# Shaping a nanobody against a DUF814 domain

A protein surface that mixes oily side chains with charged ones poses a double problem. A binder must fit closely enough to displace water from the nonpolar groups, yet avoid burying a charge without a partner or setting like charges together. The site considered here, on a bacterial DUF814 domain-containing protein, is such a surface, with leucine, valine and proline lying among lysine, arginine and glutamate. All structures below are computer models, and every effect on binding is a prediction drawn from them rather than a measurement.

Target sequence: MRDSSNGFTESNRQAEARRVALTDSKPRIVVYELPGEWTLLVGATDVDNDYLSTTLVERDDWWFHADGAPGSHVILRSKPGERPGRETLRQAAAVAAYHSKARTAGTVRVYCTRGRYVRKPHGAETGTVEVSKGTVMKVRPDKNFAIRLSPKAKLEAPQRVNHN

Starting nanobody (VHH, 118 residues): QVQLQESGGGLVQAGGSLRLSCAASGSLKNFLFAGWYRQAPGKEREFVAAIVIGGNTEYADSVKGRFTISRDNAKNTVYLQMNSLKPEDTAVYYCAVVSLEDNGYDYWGQGTQVTVSS

Predicted complex (target, then binder):
């Protein structure tokens, strides 16, 4: 006679644990609008940074991270036919500095590269990527110029006119 | 350009359920937010539920626990499952998408009526 309680109970417990773990790992991305209607995406945790830098990033985006300190991965989304100016890139870097462990420093070094030069090597830890061909910017941590976007706040802003 | 079409509205008794669908003419993979808003006669439009880029969801307090938002990227469709409906849920429900690719431009559907009878 098979003892179904032993086998069945253990199998069901393992299946439930896996389902719970999968549902608890949803990425959280913070969304800002910078002056000039630029969209900035910021990861909150190592899982979010992985998602941002492996799935959301596009080849022509700008990628930012505090140089030599832990912090969020930050993506400035490219616009077709338009290149961000120096001030826009400085603002994105300043937000990356604000979302880093170095945020209390007066000036923070921030690495900046294009999305095409961001890759996740096999076996790398969560939230870790390899980057190349970038430059280092020195910026003050700051987000005062950035507007945090949210679904609820959308009702409180004037609706944009469709330009198409 | 994204066009949105809502469906699934109608008349339902209190305690009942409805599922709203919002089909998009373009890809929903690159949205900042995709969600539902509603407006009852004589009231201002209010937020109901949304999916944020990355997959996180947000709900108005008045619907939390009763409504569930989801998406099907293969069908370019966002769903609102509405359970335990109350007469206070009676409104025109609008689908809205804020496009990442169109630099934060918002697109709105024409709305679908939901009427919950007591």
């Amino acid at each position: 006679m098979r003892d179904s309680s032993n086998g069945f109970t253990e199998s069901n417990r393992q299946a439930e644990a896996r389902r719970v773990a999968l549902t608890d790992s949803k990425p959280r991305i913070v969304v800002y609008e910078l002056p000039g209607e630029w969209t900035l995406l910021v990861g909150a945790t190592d899982v979010d940074n992985d998602y941002l830098s492996t799935t959301l990033v596009e080849r022509d985006d700008w990628w930012f991270h505090a140089d030599g300190a832990p912090g969020s991965h930050v993506i400035l989304r490219s616009k077709p036919g338009e290149r961000p100016g120096r001030e826009t890139l400085r603002q994105a870097a300043a937000v990356a500095a604000y979302h880093s462990k170095a945020r209390t420093a007066g000036t923070v070094r921030v690495y900046c590269t294009r999305g095409r030069y961001v890759r996740k090597p096999h076996g790398a830890e969560t939230g870790t990527v390899e980057v190349s061909k970038g430059t280092v910017m020195k910026v003050r941590p700051d987000k005062n110029f950035a507007i945090r976007l949210s679904p609820k706040a959308k009702l409180e802003a004037p609706q944009r006119v469709n330009h198409n | 350009q994204v066009q949105l079409q809502e469906s699934g509205g109608g008349l339902v008794q209190a305690g009942g359920s409805l599922r709203l669908s919002c089909a998009a003419s373009g890809s929903l993979k690159n949205f900042l937010f995709a969600g539902w808003y509603r407006q009852a006669p004589g009231k201002e439009r209010e937020f109901v539920a949304a999916i944020v880029i990355g997959g996180n969801t947000e709900y108005a307090d008045s619907v939390k626990g009763r409504f569930t938002i989801s998406r099907d990227n293969a069908k370019n469709t966002v769903y609102l499952q509405m359970n335990s409906l109350k007469p206070e849920d009676t409104a025109v429900y609008y689908c809205a998408v804020v496009s990442l690719e169109d630099n934060g431009y918002d697109y709105w559907g024409q709305g679908t009526q939901v009427t919950v009878s007591s």

Residues are numbered sequentially along each chain, not by an antibody scheme. At the outset, the binder's CDR1, CDR2 and framework gather around target P151, while its CDR3 reaches target R77 and the stretch around R160. Each candidate is built on the incumbent, the best design so far, and compared with it.

## D106Q

With D106Q, the predicted interaction is essentially undisturbed. Binder D106, in CDR3, forms a salt bridge with target K154 and rests against Q159. The neutral glutamine gives up the bridge but still lies against target K154 and now meets V161. The ion pair appears dispensable, perhaps because water competes for both charges. The starting design remains the incumbent.

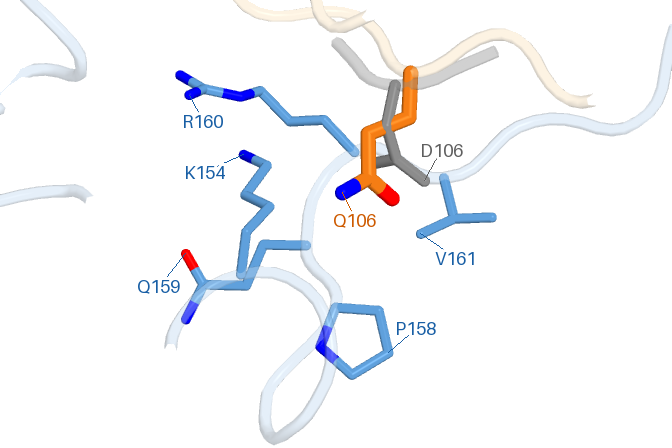
D106Q near target K154, Q159 and V161, with the old side chain in gray, the new one in orange and target residues in blue. Here and below, any dashes link polar atoms that lie close in one sampled model; a bond that most other predictions lack is treated as absent in the text.

## N103D

With N103D introduced, the modeled affinity falls. Binder N103, in CDR3, hydrogen-bonds to the backbone of target E37, touches K79 and makes a backbone hydrogen bond to R160. Aspartate loses these contacts and places a negative charge near target E37. Since the side chains are nearly the same shape, repulsion and the loss of the amide donor are the likely causes. N103 stays.

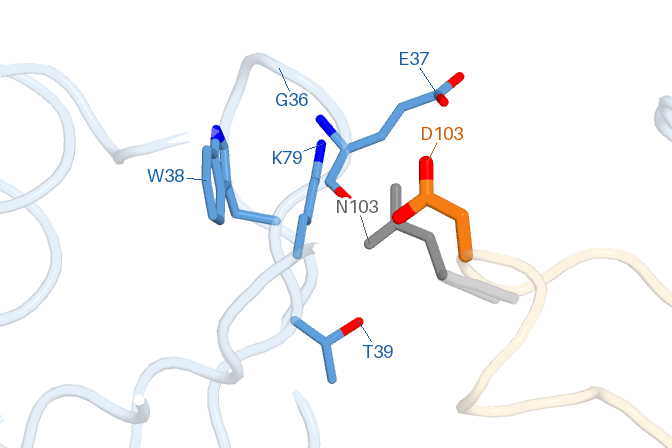
N103D beside target E37, T39 and K79.

## G55P+E58R

Should G55P+E58R be made, recognition of the target is expected to deteriorate sharply. Both positions lie in CDR2, where binder G55 grazes target K26 and P27 and binder E58 rests on target P151. The candidate has no reliable modeled placement, so new contacts cannot be read. Proline may strain the loop, or arginine may suit this lysine-bearing region poorly. Neither mutation is kept.

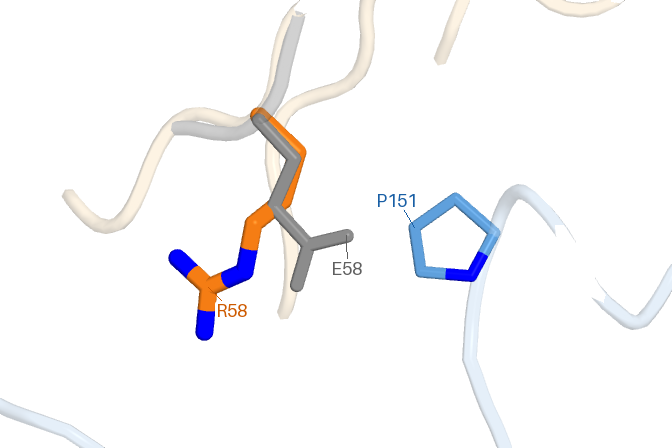
E58R near target P151, with the variant laid onto the earlier design's pose.

## F33V

Carrying F33V, the binder is predicted to engage the target more readily. In CDR1, F33 lies across target L149, S150 and P151. The smaller valine keeps P151 and meets K154 and L155 of the same target helix, and the whole binder shifts. Binder Y37 trades its hydrogen bond to the target P151 backbone for one to E156, while binder E58 gains one to target S150.

A compact hydrophobic side chain seems to allow a seating that the ring prevents, so a smaller residue can improve contacts well beyond its own. This candidate becomes the incumbent.

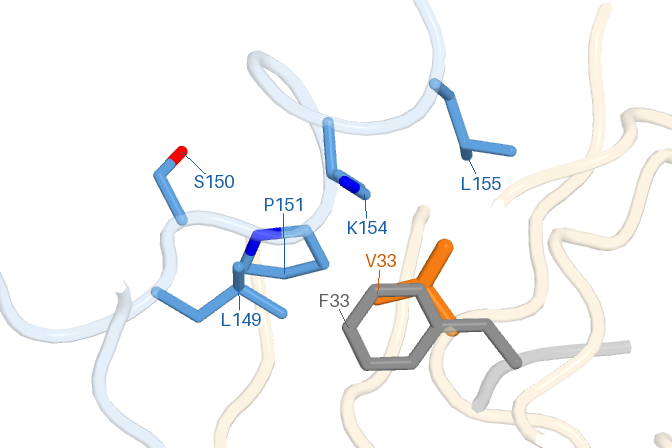
F33V among target L149, S150, P151, K154 and L155.

## N30Y+E101N

As for N30Y+E101N, the binder ends up with better predicted binding. In CDR1, N30 touches target L56, whereas tyrosine covers both T55 and L56. In CDR3, E101 sits close to the like-charged target E58, whereas asparagine is neutral and only brushes target E58 and R77. Broader packing and relief of repulsion are both plausible, and this comparison cannot divide the credit. Both mutations enter the incumbent.

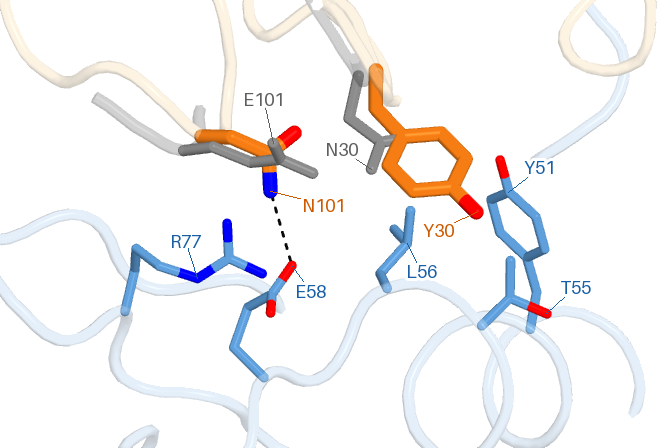
N30Y and E101N with target T55, L56, E58 and R77.

## A34I+N56S+N101R

The A34I+N56S+N101R variant shows much poorer predicted binding. Binder A34, in CDR1, lightly touches target L155, and binder N56, in CDR2, skims target R148, L149 and P151. Neither replacement holds a steady contact. Binder R101 does form a salt bridge with target E58, but the pose shifts. The contacts do not reveal which mutation does the harm, though a new ion pair evidently cannot guarantee a better complex. The incumbent stands.

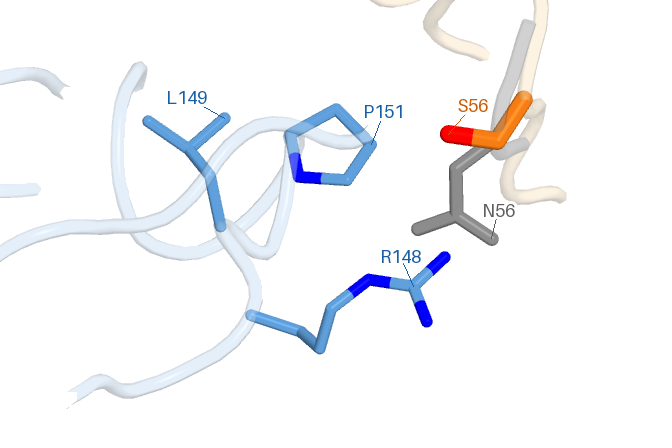
N56S near target R148, L149 and P151.

## Y105F

With Y105F, the computed interaction is little disturbed. Binder Y105, in CDR3, makes only glancing contact with target Q159 and H163. Phenylalanine settles against target N162, and binder N103 picks up target P80. The tyrosine hydroxyl has no evident partner, which probably explains why removing it costs so little. The incumbent keeps Y105.

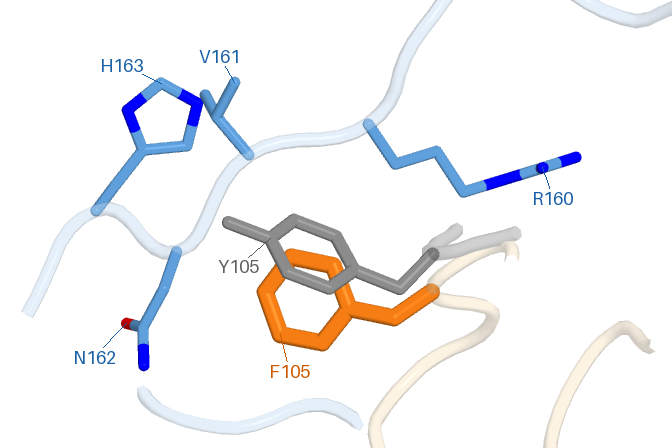
Y105F alongside target R160, V161, N162 and H163.

## V33F+N56S

Once V33F+N56S is introduced, the predicted affinity drops. The restored ring returns to target L149, S150 and P151, giving up K154 and L155, while binder S56 merely grazes target P27 and R28. The pose shifts, and binder Y37 leaves target E156 for the P151 backbone. This reverses much of what F33V did and points toward position 33, although serine may contribute. Both mutations are discarded.

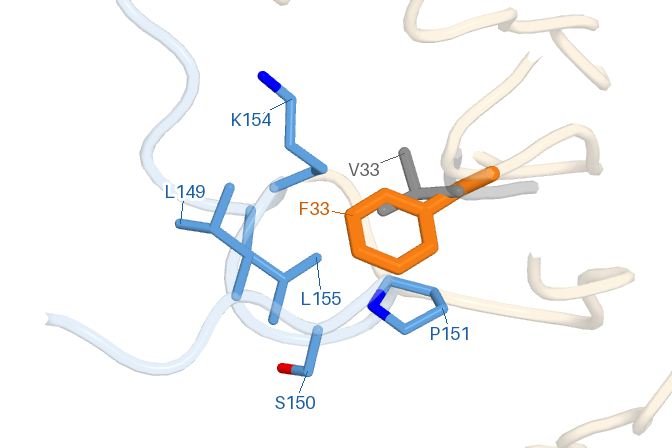
V33F with target L149, S150, P151, K154 and L155.

## A50V+E58H+Y105L

Should A50V+E58H+Y105L be made, recognition is predicted to deteriorate severely. In the incumbent, binder A50 of CDR2 and binder E58 both lie against target P151, and the glutamate also hydrogen-bonds to target S150 and the K152 backbone. Binder Y105 is peripheral. The candidate finds no dependable pose. Valine could crowd the proline, and histidine may fail to reproduce the hydrogen bonds, but no single cause is established. The incumbent is unchanged.

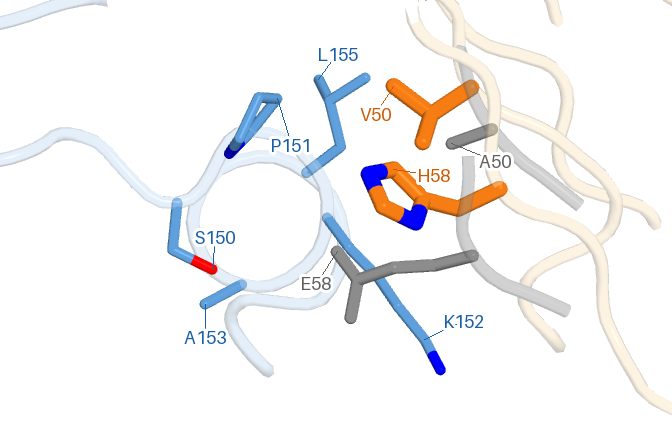
E58H and A50V near target S150, P151 and K152.

## A34L+N101M+Y105S

Bearing A34L+N101M+Y105S, the binder is expected to engage the target far less readily. All the original side chains touch the target only lightly: binder A34 at L155, N101 at E58 and R77, and Y105 at Q159 and H163. The model cannot place the variant with confidence, and such faint contacts do not explain so large a loss. An effect on the binder's own loop shapes is possible. Nothing is carried forward.

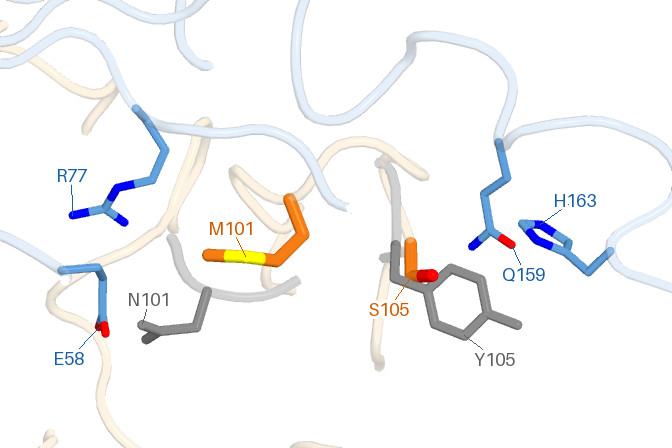
N101M and Y105S near target E58, R77, Q159 and H163, with the variant laid onto the earlier design's pose.

## Y30T+G54T

As for Y30T+G54T, the binder ends up binding much worse in the model. Threonine at binder position 30 loses the tyrosine's packing on target T55 and L56. In CDR2, G54 makes a backbone-to-backbone hydrogen bond with target I29, and its replacement still hydrogen-bonds to that backbone while also packing on the residue. Binder Y37 no longer packs against target E156. The missing ring is the most visible loss, but replacing glycine may also distort the loop. Y30 and G54 stay.

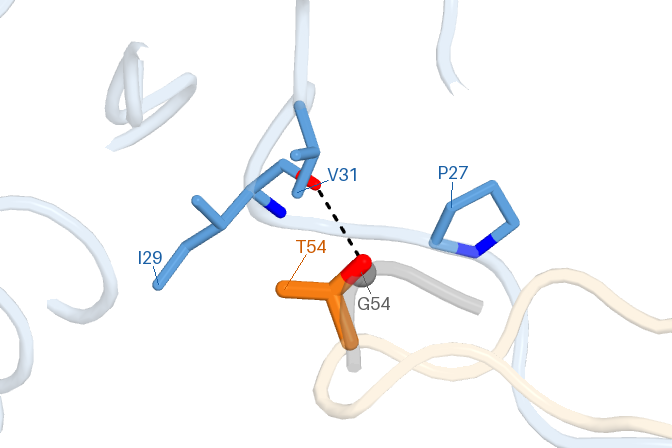
G54T beside target P27, I29 and V31.

## Y30D

The Y30D variant shows poorer predicted binding. Aspartate abandons target T55 and L56 and brings a negative charge near target E58. Elsewhere, binder L32 gains target K154 and binder N101 gains a hydrogen bond to target R77, but binder V52 loses target P151. This single mutation supports tyrosine at position 30, although lost packing and added repulsion cannot be separated. The incumbent holds.

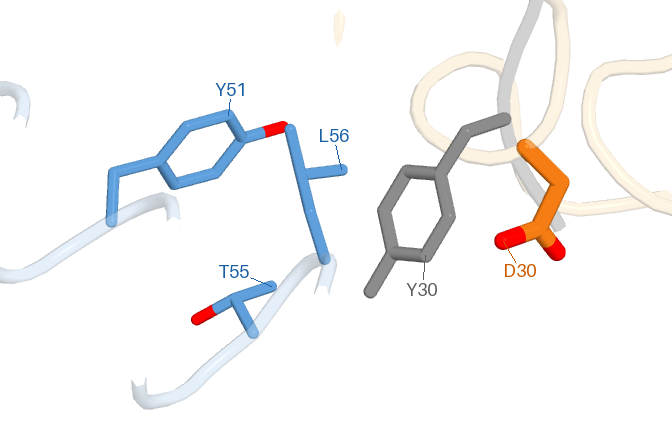
Y30D near target Y51, T55 and L56.

## L100Y

With L100Y, the modeled interaction is about as strong as before. Binder L100, in CDR3, packs against target L41 and R77 and hydrogen-bonds to R77 through its backbone. Tyrosine preserves all this and adds packing on target L56 and a hydrogen bond to its backbone. Binder L32, however, loses target L149, which may offset the gain. The incumbent retains leucine.

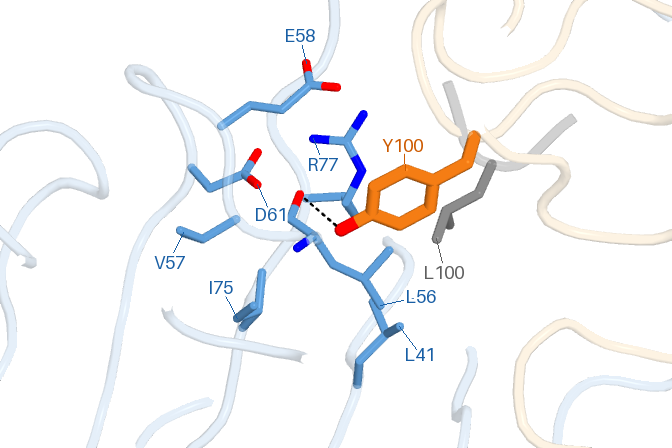
L100Y among target L41, L56, E58 and R77.

## V33D

With V33D introduced, the predicted affinity falls steeply. Binder V33 nestles against target P151, K154 and L155, whereas the aspartate variant has no credible pose. The nearby lysine might seem an inviting partner, but a carboxylate here would probably have to shed water against proline and leucine. The position appears to need nonpolar character as well as modest size. Valine stays.

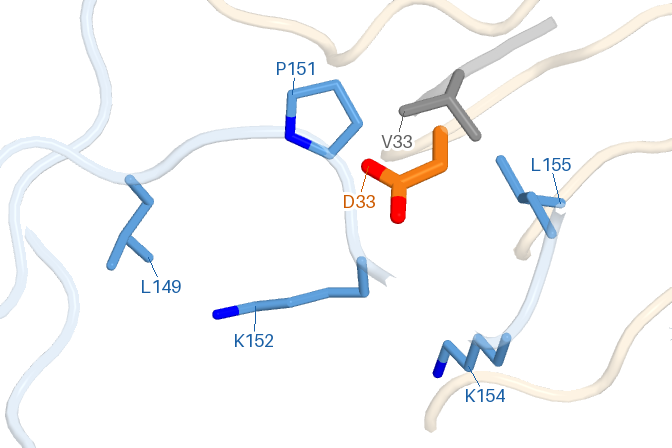
V33D with target P151, K152, K154 and L155.

## I51V

Should I51V be made, recognition is expected to continue much as before. Binder I51, in CDR2, is only marginally in touch with target S25 and P151, and valine keeps the faint contact with P151. Removing a carbon from a residue so little involved plausibly changes little. The incumbent keeps I51.

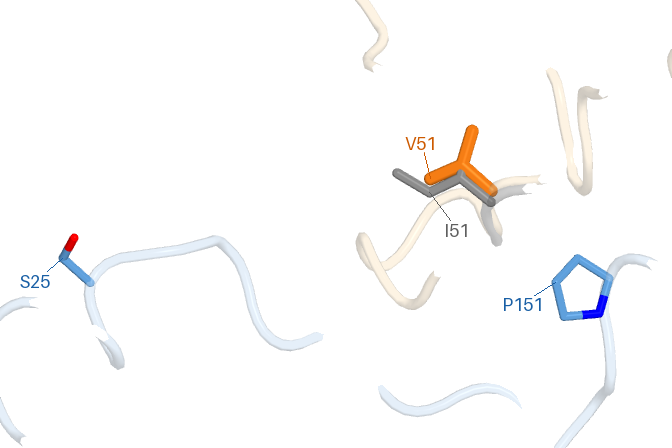
I51V near target S25 and P151.

## V33W+E58F

Carrying V33W+E58F, the binder is predicted to engage the target much less readily. Large rings replace the binder valine that fits against target P151, K154 and L155 and the binder glutamate that hydrogen-bonds to target S150 and K152. No trustworthy pose emerges. Tryptophan may be too bulky, as phenylalanine seems to be at position 33, and the side chain of F58 cannot make those hydrogen bonds. Either could suffice, and neither is kept.

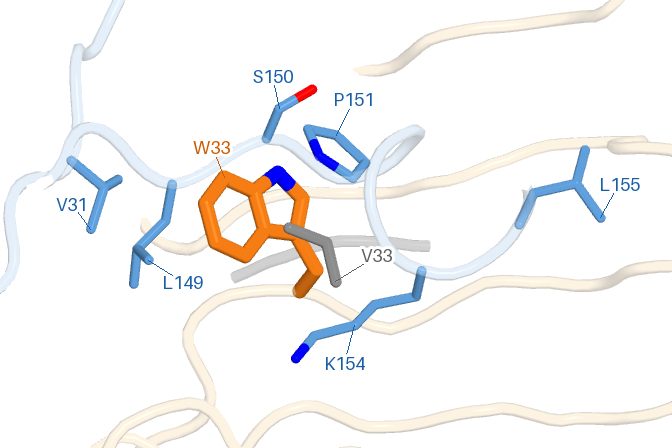
V33W among target L149, S150, P151, K154 and L155.

## A34M+A50G+Y105F

As for A34M+A50G+Y105F, the binder ends up with better predicted binding. Yet binder M34 has no steady target contact, G50 only brushes the target P151 on which alanine packed, and F105 just grazes target R160. The gains appear elsewhere: binder L32 meets target K154, and framework R71 packs on target K26 and hydrogen-bonds to the P27 backbone.

Y105F alone changed little, which suggests a role for the other mutations, perhaps through repacking within the binder or extra room at target P151. Neither is isolated, and the local contacts do not explain the gain. All three enter the incumbent.

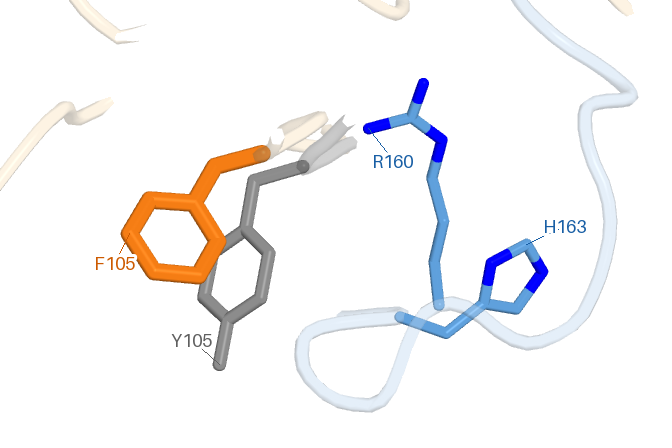
Y105F near target R160 and H163.

## The resulting design

The best design overall carries N30Y+F33V+A34M+A50G+E101N+Y105F. It has a confidently modeled interface and is predicted to bind far better than the starting nanobody.

Final sequence: QVQLQESGGGLVQAGGSLRLSCAASGSLKYFLVMGWYRQAPGKEREFVAGIVIGGNTEYADSVKGRFTISRDNAKNTVYLQMNSLKPEDTAVYYCAVVSLNDNGFDYWGQGTQVTVSS

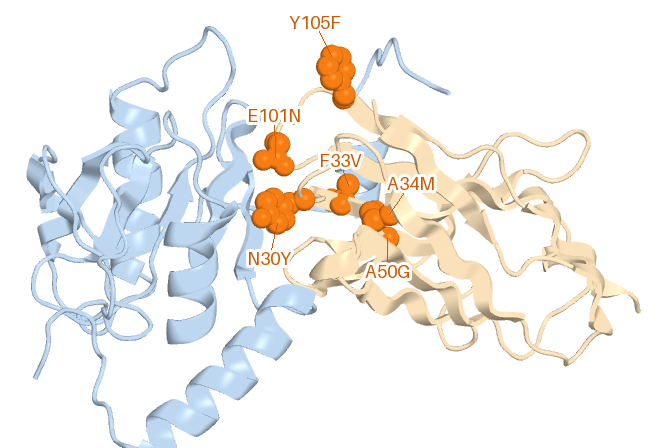
The final complex, with the target in pale blue, the binder in pale orange and side chains that differ from the start as orange spheres.

## What this target wants from a binder

The predictions favor a close fit around the target helix running from P151 to E156. Binder position 33 is best served by a compact hydrophobic residue, with valine preferred to phenylalanine and aspartate strongly disfavored. Around it, binder L32, V52 and V98 supply nonpolar packing, and Y37 hydrogen-bonds to target E156. Binder E58 bonds to target S150 and K152 and looks worth preserving, although its replacements were all tested alongside other mutations. The same caution applies to keeping position 50 small and position 54 as glycine.

Beyond that helix, the models favor tyrosine at binder position 30 over target T55 and L56, leucine or tyrosine at 100 against target L41 and R77, and neutral asparagine at 101 and 103. Framework R71, N73 and A74 add backbone hydrogen bonds along target D24 to P27, though their importance is untested. Binder positions 51, 105 and 106 tolerate the conservative single changes tried.

The predictions argue against negative charge near target E37 or E58, and against bulk or an acidic side chain at binder position 33. They also caution against judging a mutation by one attractive contact, since the seating of the whole binder appears to matter more.